Client: What is the target, and where is its site?

Consultant: It is HypC/HupF, a bacterial hydrogenase assembly chaperone. The site spans a helix near its C-terminus, neighboring strands and loops, and its N-terminus. Nothing here is measured: all structures and effects on binding are computed predictions.

Client: Here is the target: MCLAVPGKIIKIKDETKIAEVDFGSVVRKASLRLLPDAKVGDWVLVHAGFAIQVLHEQDAMETLKLLEELAQCEPE

And the starting 89-residue minibinder: GDDDDDELFKFYEEYAEPDSREQERRLRRIIRRRRGGKIKRIARRLFERYASIAESLRENSGKNNPVLMRIVIELYEFVRLLNAIINNN

This is the structural model for those sequences.
Amino acid sequence: MCLAVPGKIIKIKDETKIAEVDFGSVVRKASLRLLPDAKVGDWVLVHAGFAIQVLHEQDAMETLKLLEELAQCEPE
Amino acid sequence: GDDDDDELFKFYEEYAEPDSREQERRLRRIIRRRRGGKIKRIARRLFERYASIAESLRENSGKNNPVLMRIVIELYEFVRLLNAIINNN
């Protein structure tokens, strides 16, 4: 099972509709085939190499913070 | 880079690795050791967000796009695991 993770589009190759998406410490490629109107600066959920939904910045940042907090809730 | 994306795949692999039973066991282990309101509160907020996202995606085009339908199914599986954390199941 893959968890969809928010990231910010920092570059788009218009010819291929491939975006470079910044997830914080890593930049990954994602297809914009499902979101043809997305632009540089948009926050998007990325799942399985596809951007699937545009998010408002505050929602994206809140989601990332929650995921980070969940990962930090390690047993002890 | 096209050869240096291991960190994101490791993140995805940890949550989607390689069968949902293992991911479920890991999440249940976390909640059993930290059963306070904090982890349930975090899980509840994530549940609300991802359930809303999955429902919106399903309504918009999941029926006619096999890729989107698979994504919706996988999102609902994650939402189910969050619900288990919330309810101690």

The first design is D2Q/L8V. How does it fare?

Consultant: Both residues sit in binder helix 1 without lasting target contact. Predicted binding is about unchanged, so the parent sequence stays. Neither replacement engages the target, though binder S56 gains a hydrogen bond to target Q53.

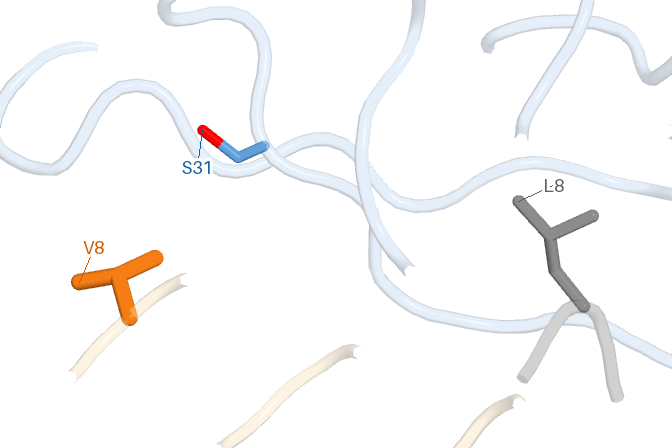
L8V near target S31, with the old binder overlaid on the new pose, the old side chain gray, the new orange and target residues blue. Dashes in these pictures mark polar contacts in a single prediction; the text goes by what most predictions agree on, which may be fewer bonds.

Client: What about D5E/I30A/R34N/Y50D?

Consultant: D5 makes no steady contact, while I30 and R34 graze the target's tail. Y50, in helix 3, rests against target A4 and T63 and hydrogen-bonds to the A4 backbone. This is a far poorer predicted binder, with no reliable placement. Burying a short, charged aspartate in place of the ring may be costly.

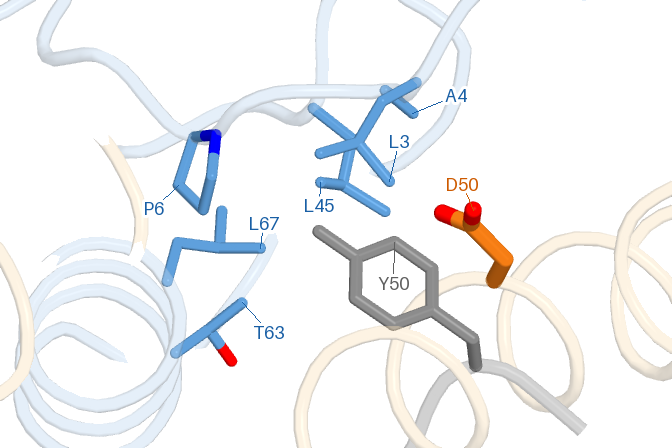
Y50D overlaid on the earlier pose, near target A4, L45 and T63.

Client: And R26A/R45K?

Consultant: R26 brushes target E74; R45, in helix 3, forms a salt bridge with target E62 and lies against L66. The edits are expected to make little difference and are not kept. The pose shifts, A26 has no steady contact, and K45 retains only L66, suggesting that the bridge is dispensable.

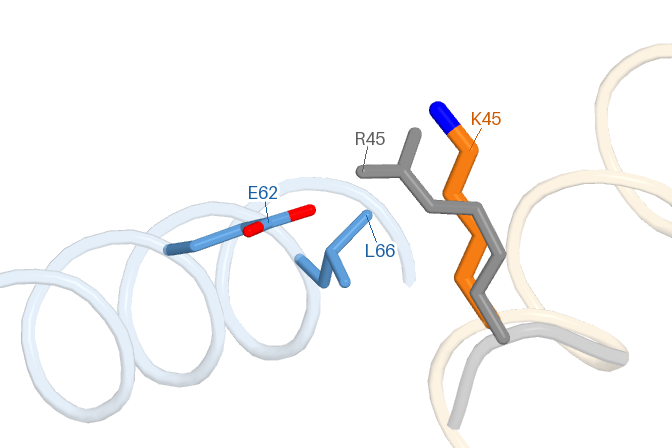
R45K beside target E62 and L66.

Client: What does R34S/I42W do?

Consultant: Loop residue R34 skims the target's tail, and I42 in helix 3 nestles against target L66, E69 and L70. The pair is expected to hurt. The pose becomes uncertain, perhaps because tryptophan crowds the two helices.

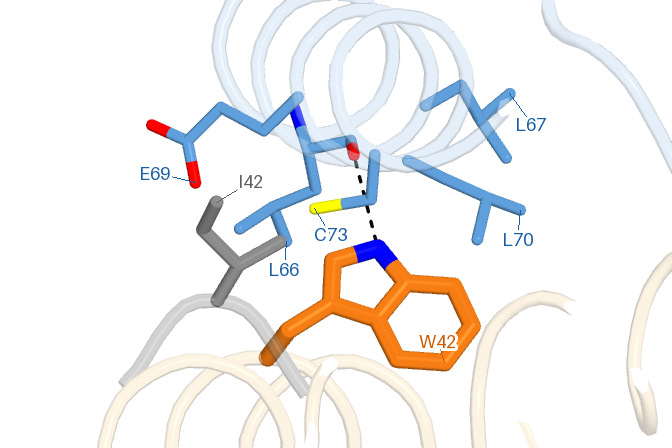
I42W near target L66, E69 and L70.

Client: Next is I39G/Y50I.

Consultant: I39, in helix 3, touches target L70, and Y50 holds target A4 and T63. The result is a poorer predicted binder without a dependable pose. Glycine removes a hydrophobic contact and can loosen a helix, while isoleucine lacks tyrosine's reach and hydroxyl; either could matter.

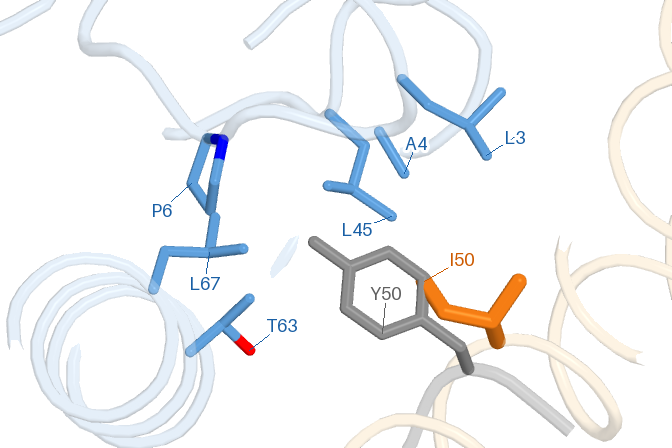
Y50I near target A4, L45 and T63.

Client: How about L8Q/Y12M/L46I/E74H?

Consultant: L8 and Y12 have no steady partners. L46, in helix 3, meets target L66, L67 and L70, and E74, in helix 4, hydrogen-bonds to target H47. These edits are expected to hurt, leaving the placement unresolved. Isoleucine's branching may fit the leucines badly, or histidine may pair poorly with H47.

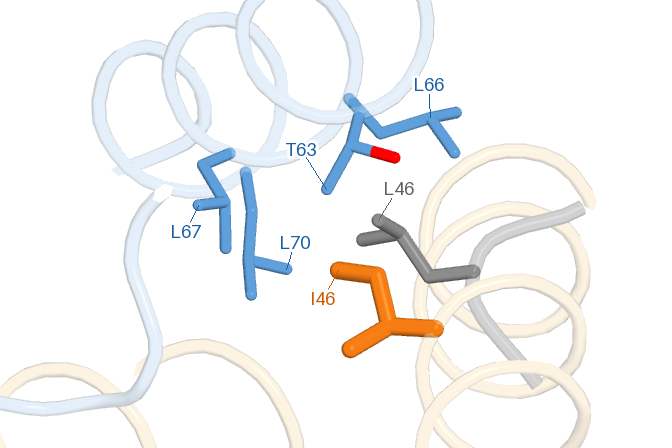
L46I near target L66, L67 and L70.

Client: And Y15F/R45H/Y50N/I71S?

Consultant: Y15 has no steady partner, R45 pairs with target E62, Y50 meets target A4, and I71 in helix 4 covers target H47 and I52. Together they give a far poorer predicted binder, with no trustworthy pose. Small polar residues at 50 and 71 probably strip hydrophobic surface from two helices at once.

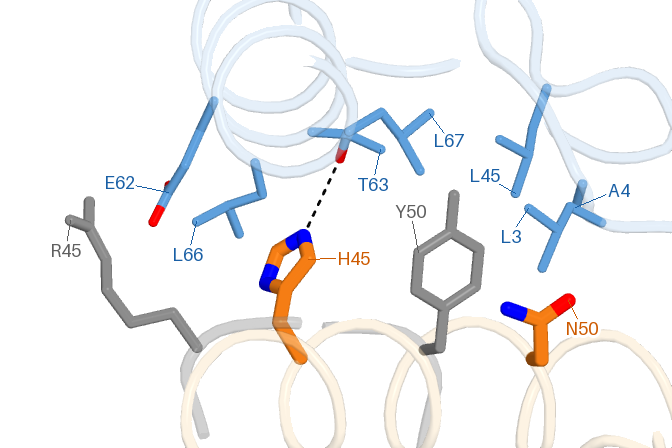
Y50N/R45H near target A4, E62, T63 and L66.

Client: What happens with A16Y/I42W?

Consultant: A16 is a loop residue without steady contact; I42 lies against the target helix. This is a poorer predicted binder that cannot be placed reliably. Two designs with W42 now behave alike, which points toward its bulk, though it never appears alone.

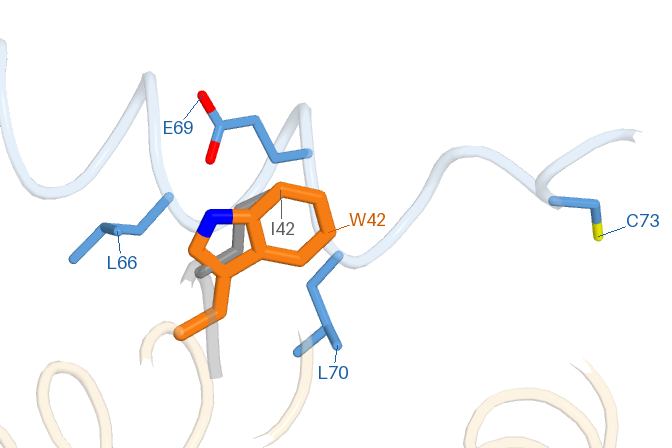
I42W beside target L66, L70 and C73.

Client: Then D4W/I39E/L46V/L81Y?

Consultant: D4 and L81 make no lasting contact, whereas I39 and L46 share target L70. The combination is expected to hurt, and no clear pose emerges. A charge at 39 and a shorter side chain at 46 plausibly suit the target's leucines poorly.

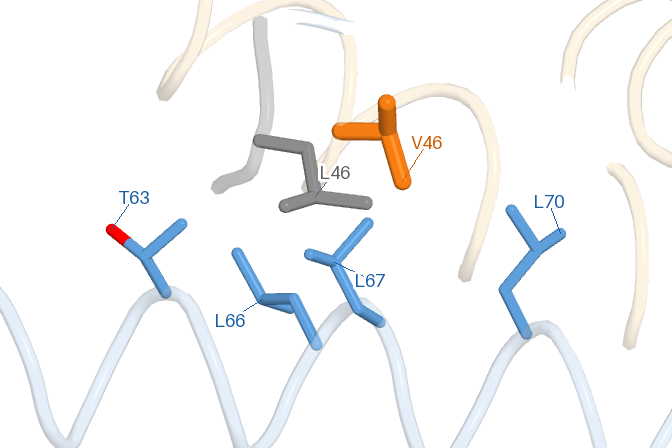
L46V near target L66, L67 and L70.

Client: What of I30T/L57F?

Consultant: I30, in helix 2, grazes target C73 and P75, and L57 in helix 3 touches target I52. Predicted binding stays about level, and the parent sequence stands. T30 still brushes C73 and F57 keeps I52, so there seems to be room for a ring at 57.

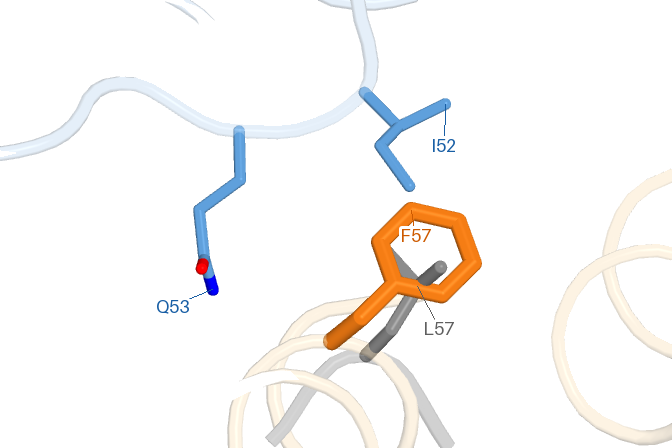
L57F beside target I52 and Q53.

Client: And F11W/I30Y/R49K/E74D?

Consultant: F11 has no steady partner and I30 only grazes the target. R49, in helix 3, forms salt bridges with target D59 and E62 and a hydrogen bond with T63; E74 bonds to target H47. This is a better predicted binder and becomes the parent sequence.

Y30 hydrogen-bonds to the backbone of target L70 and C73, and binder R33 and R34 gain bonds to the tail's backbone. K49 keeps both bridges and reaches L66, D74 keeps H47, and W11 remains unengaged. Securing the end of the target helix may explain the gain, but no edit is isolated.

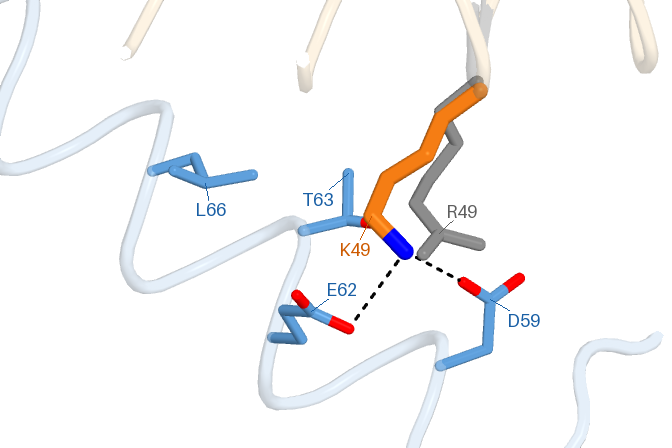
R49K among target D59, E62, T63 and L66.

Client: How does R33Y/L75M compare?

Consultant: Binder R33, in a loop, touches target P75 and bonds backbone to backbone with E76. L75, in helix 4, skims target A4 and I52. The edits are expected to hurt. M75 settles against A4, but Y33 only brushes P75, and Y30 loses its bond to target L70, suggesting a looser hold on the tail.

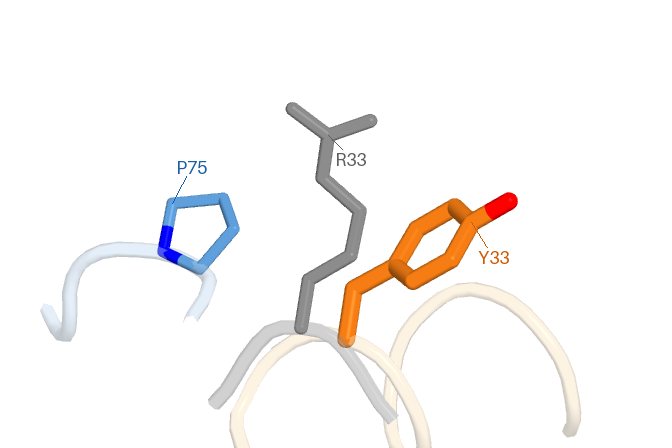
R33Y near target P75, with the old binder overlaid on the new pose.

Client: What about I39A/F78T?

Consultant: I39 now touches target L70 and C73, and F78 in helix 4 covers target M1 and L3. This makes a poorer predicted binder. T78 keeps L3 and bonds to the target C2 backbone, but A39 loses its contacts and binder L46 leaves target L70. The new polar contact apparently cannot replace the lost hydrophobic packing.

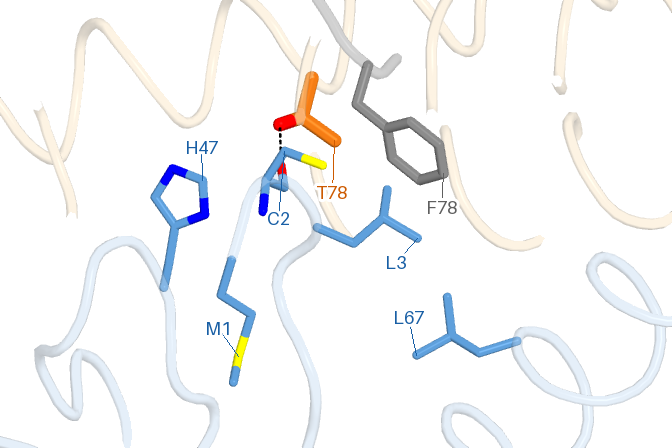
F78T near target M1, C2 and L3.

Client: And L8M/N60R?

Consultant: Neither L8 in helix 1 nor N60 in helix 3 has a steady partner. The pair is expected to help, giving a new parent sequence. M8 lies against target R33, L34 and F50, and R60 hydrogen-bonds to the backbone of target L34 and I52. Binder E7 also pairs with target R33, and W11 meets target I18 and S31. The longer side chains seem to recruit helix 1 into the interface, though their shares are unclear.

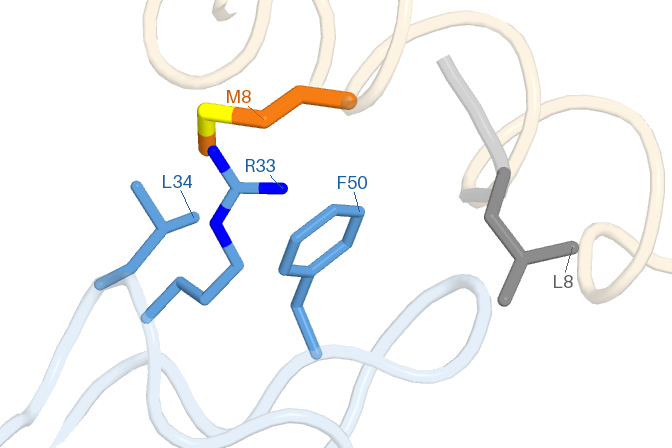
L8M near target R33, L34 and F50, with the old binder overlaid on the new pose.

Client: Next is Y12F/R34M/Y50F/I71L.

Consultant: Y12 touches target A48, R34 bonds to the target C73 backbone, Y50 bonds to target A4, and I71 covers target H47, F50 and I52. The design is a poorer predicted binder. F12 adds target F50 and binder F50 keeps its packing, but both hydrogen bonds vanish and L71 loses I52. The tyrosine hydroxyl at 50 may therefore matter, among other losses.

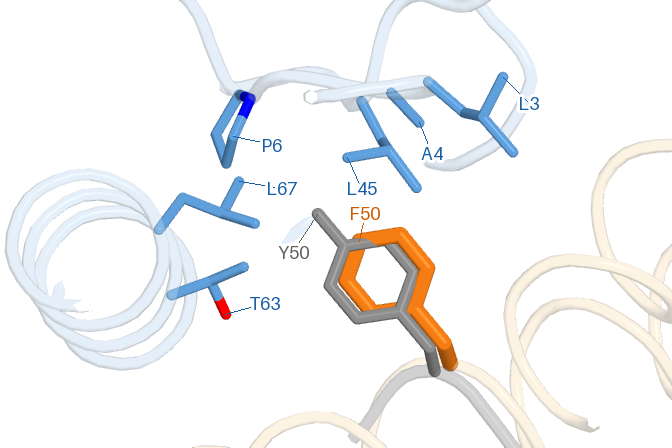
Y50F near target A4 and T63.

Client: What does Y30A/K38Y/Y50R/S56T do?

Consultant: Y30 bonds to the backbone of target L70, C73 and E74, and Y50 to that of A4. K38 and S56 merely graze target C73 and Q53, respectively. The edits are expected to hurt greatly, and no credible pose remains. Removing both tyrosines probably releases two anchors together.

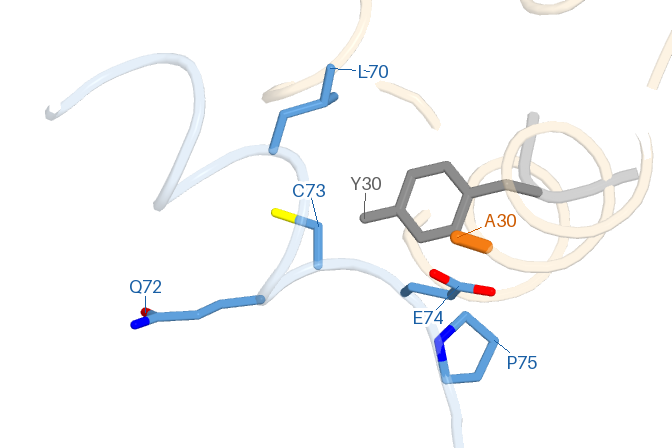
Y30A overlaid on the earlier pose, near target L70, C73 and E74.

Client: And Y15W/R34Y/K49E/F78M?

Consultant: Y15 touches target A48 and G49, R34 holds target C73 and P75, K49 bridges target D59 and E62, and F78 meets target L3. This is a poorer predicted binder. W15 adds target R28 and M78 adds M1, but Y34 makes only glancing contact and E49 loses both salt bridges. Repulsion from the acidic patch is the likely cause.

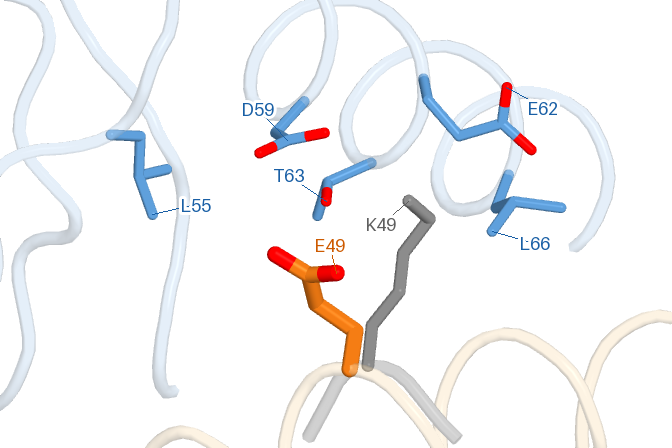
K49E near target D59, E62 and T63.

Client: How about P18E/R34Y?

Consultant: P18, in helix 2, has no steady partner; R34 holds target C73 and P75. This is a better predicted binder and replaces the parent sequence. Neither new residue makes steady contact, so their own contacts don't explain it. Binder L27 and Y30 gain packing with target L70, and R35 with P75, perhaps through a resettled helix 2. Y34 thus seems an unlikely culprit in the previous design.

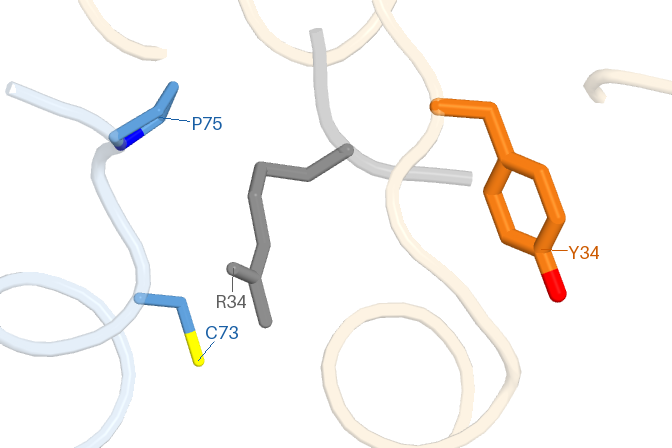
R34Y near target C73 and P75.

Client: And E7S/Y12F/L46H/F78R?

Consultant: E7 pairs with target R33, Y12 touches target A48, L46 meets the target helix's leucines, and F78 covers target L3. A far poorer predicted binder results, with no convincing placement. Histidine and arginine probably sit badly against those hydrophobic patches.

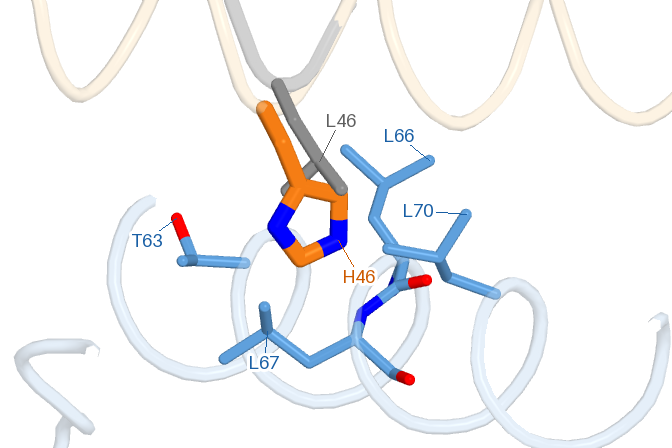
L46H overlaid on the earlier pose, near target L66, L67 and L70.

Client: Which design is best overall?

Consultant: The one carrying L8M/F11W/P18E/I30Y/R34Y/R49K/N60R/E74D. It is a far better predicted binder than the start, with a confidently modelled interface.

Its sequence is: GDDDDDEMFKWYEEYAEEDSREQERRLRRYIRRYRGGKIKRIARRLFEKYASIAESLRERSGKNNPVLMRIVIDLYEFVRLLNAIINNN

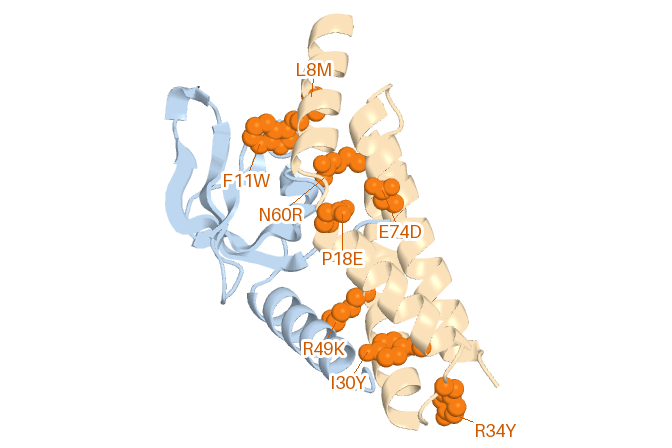
The final complex, with the target pale blue, the binder pale orange and side chains that differ from the start as orange spheres.

Client: So what does this target want?

Consultant: The predictions favor binder I39, I42 and L46 as an aliphatic face against target L66, L67 and L70, with a positive charge at 49 for target D59 and E62. They favor tyrosines at 30 and 50, which combine packing with bonds to the target backbone. Binder I71 and F78 cover hydrophobic patches, and an acid at 74 meets target H47. M8, W11 and R60 extend the interface around target L34, F50 and I52.

Since the edits come in groups, individual effects remain inferences. With that caveat, the predictions argue against tryptophan at 42, an acid at 49, replacing either anchoring tyrosine, and small or polar residues at 39, 46, 71 and 78.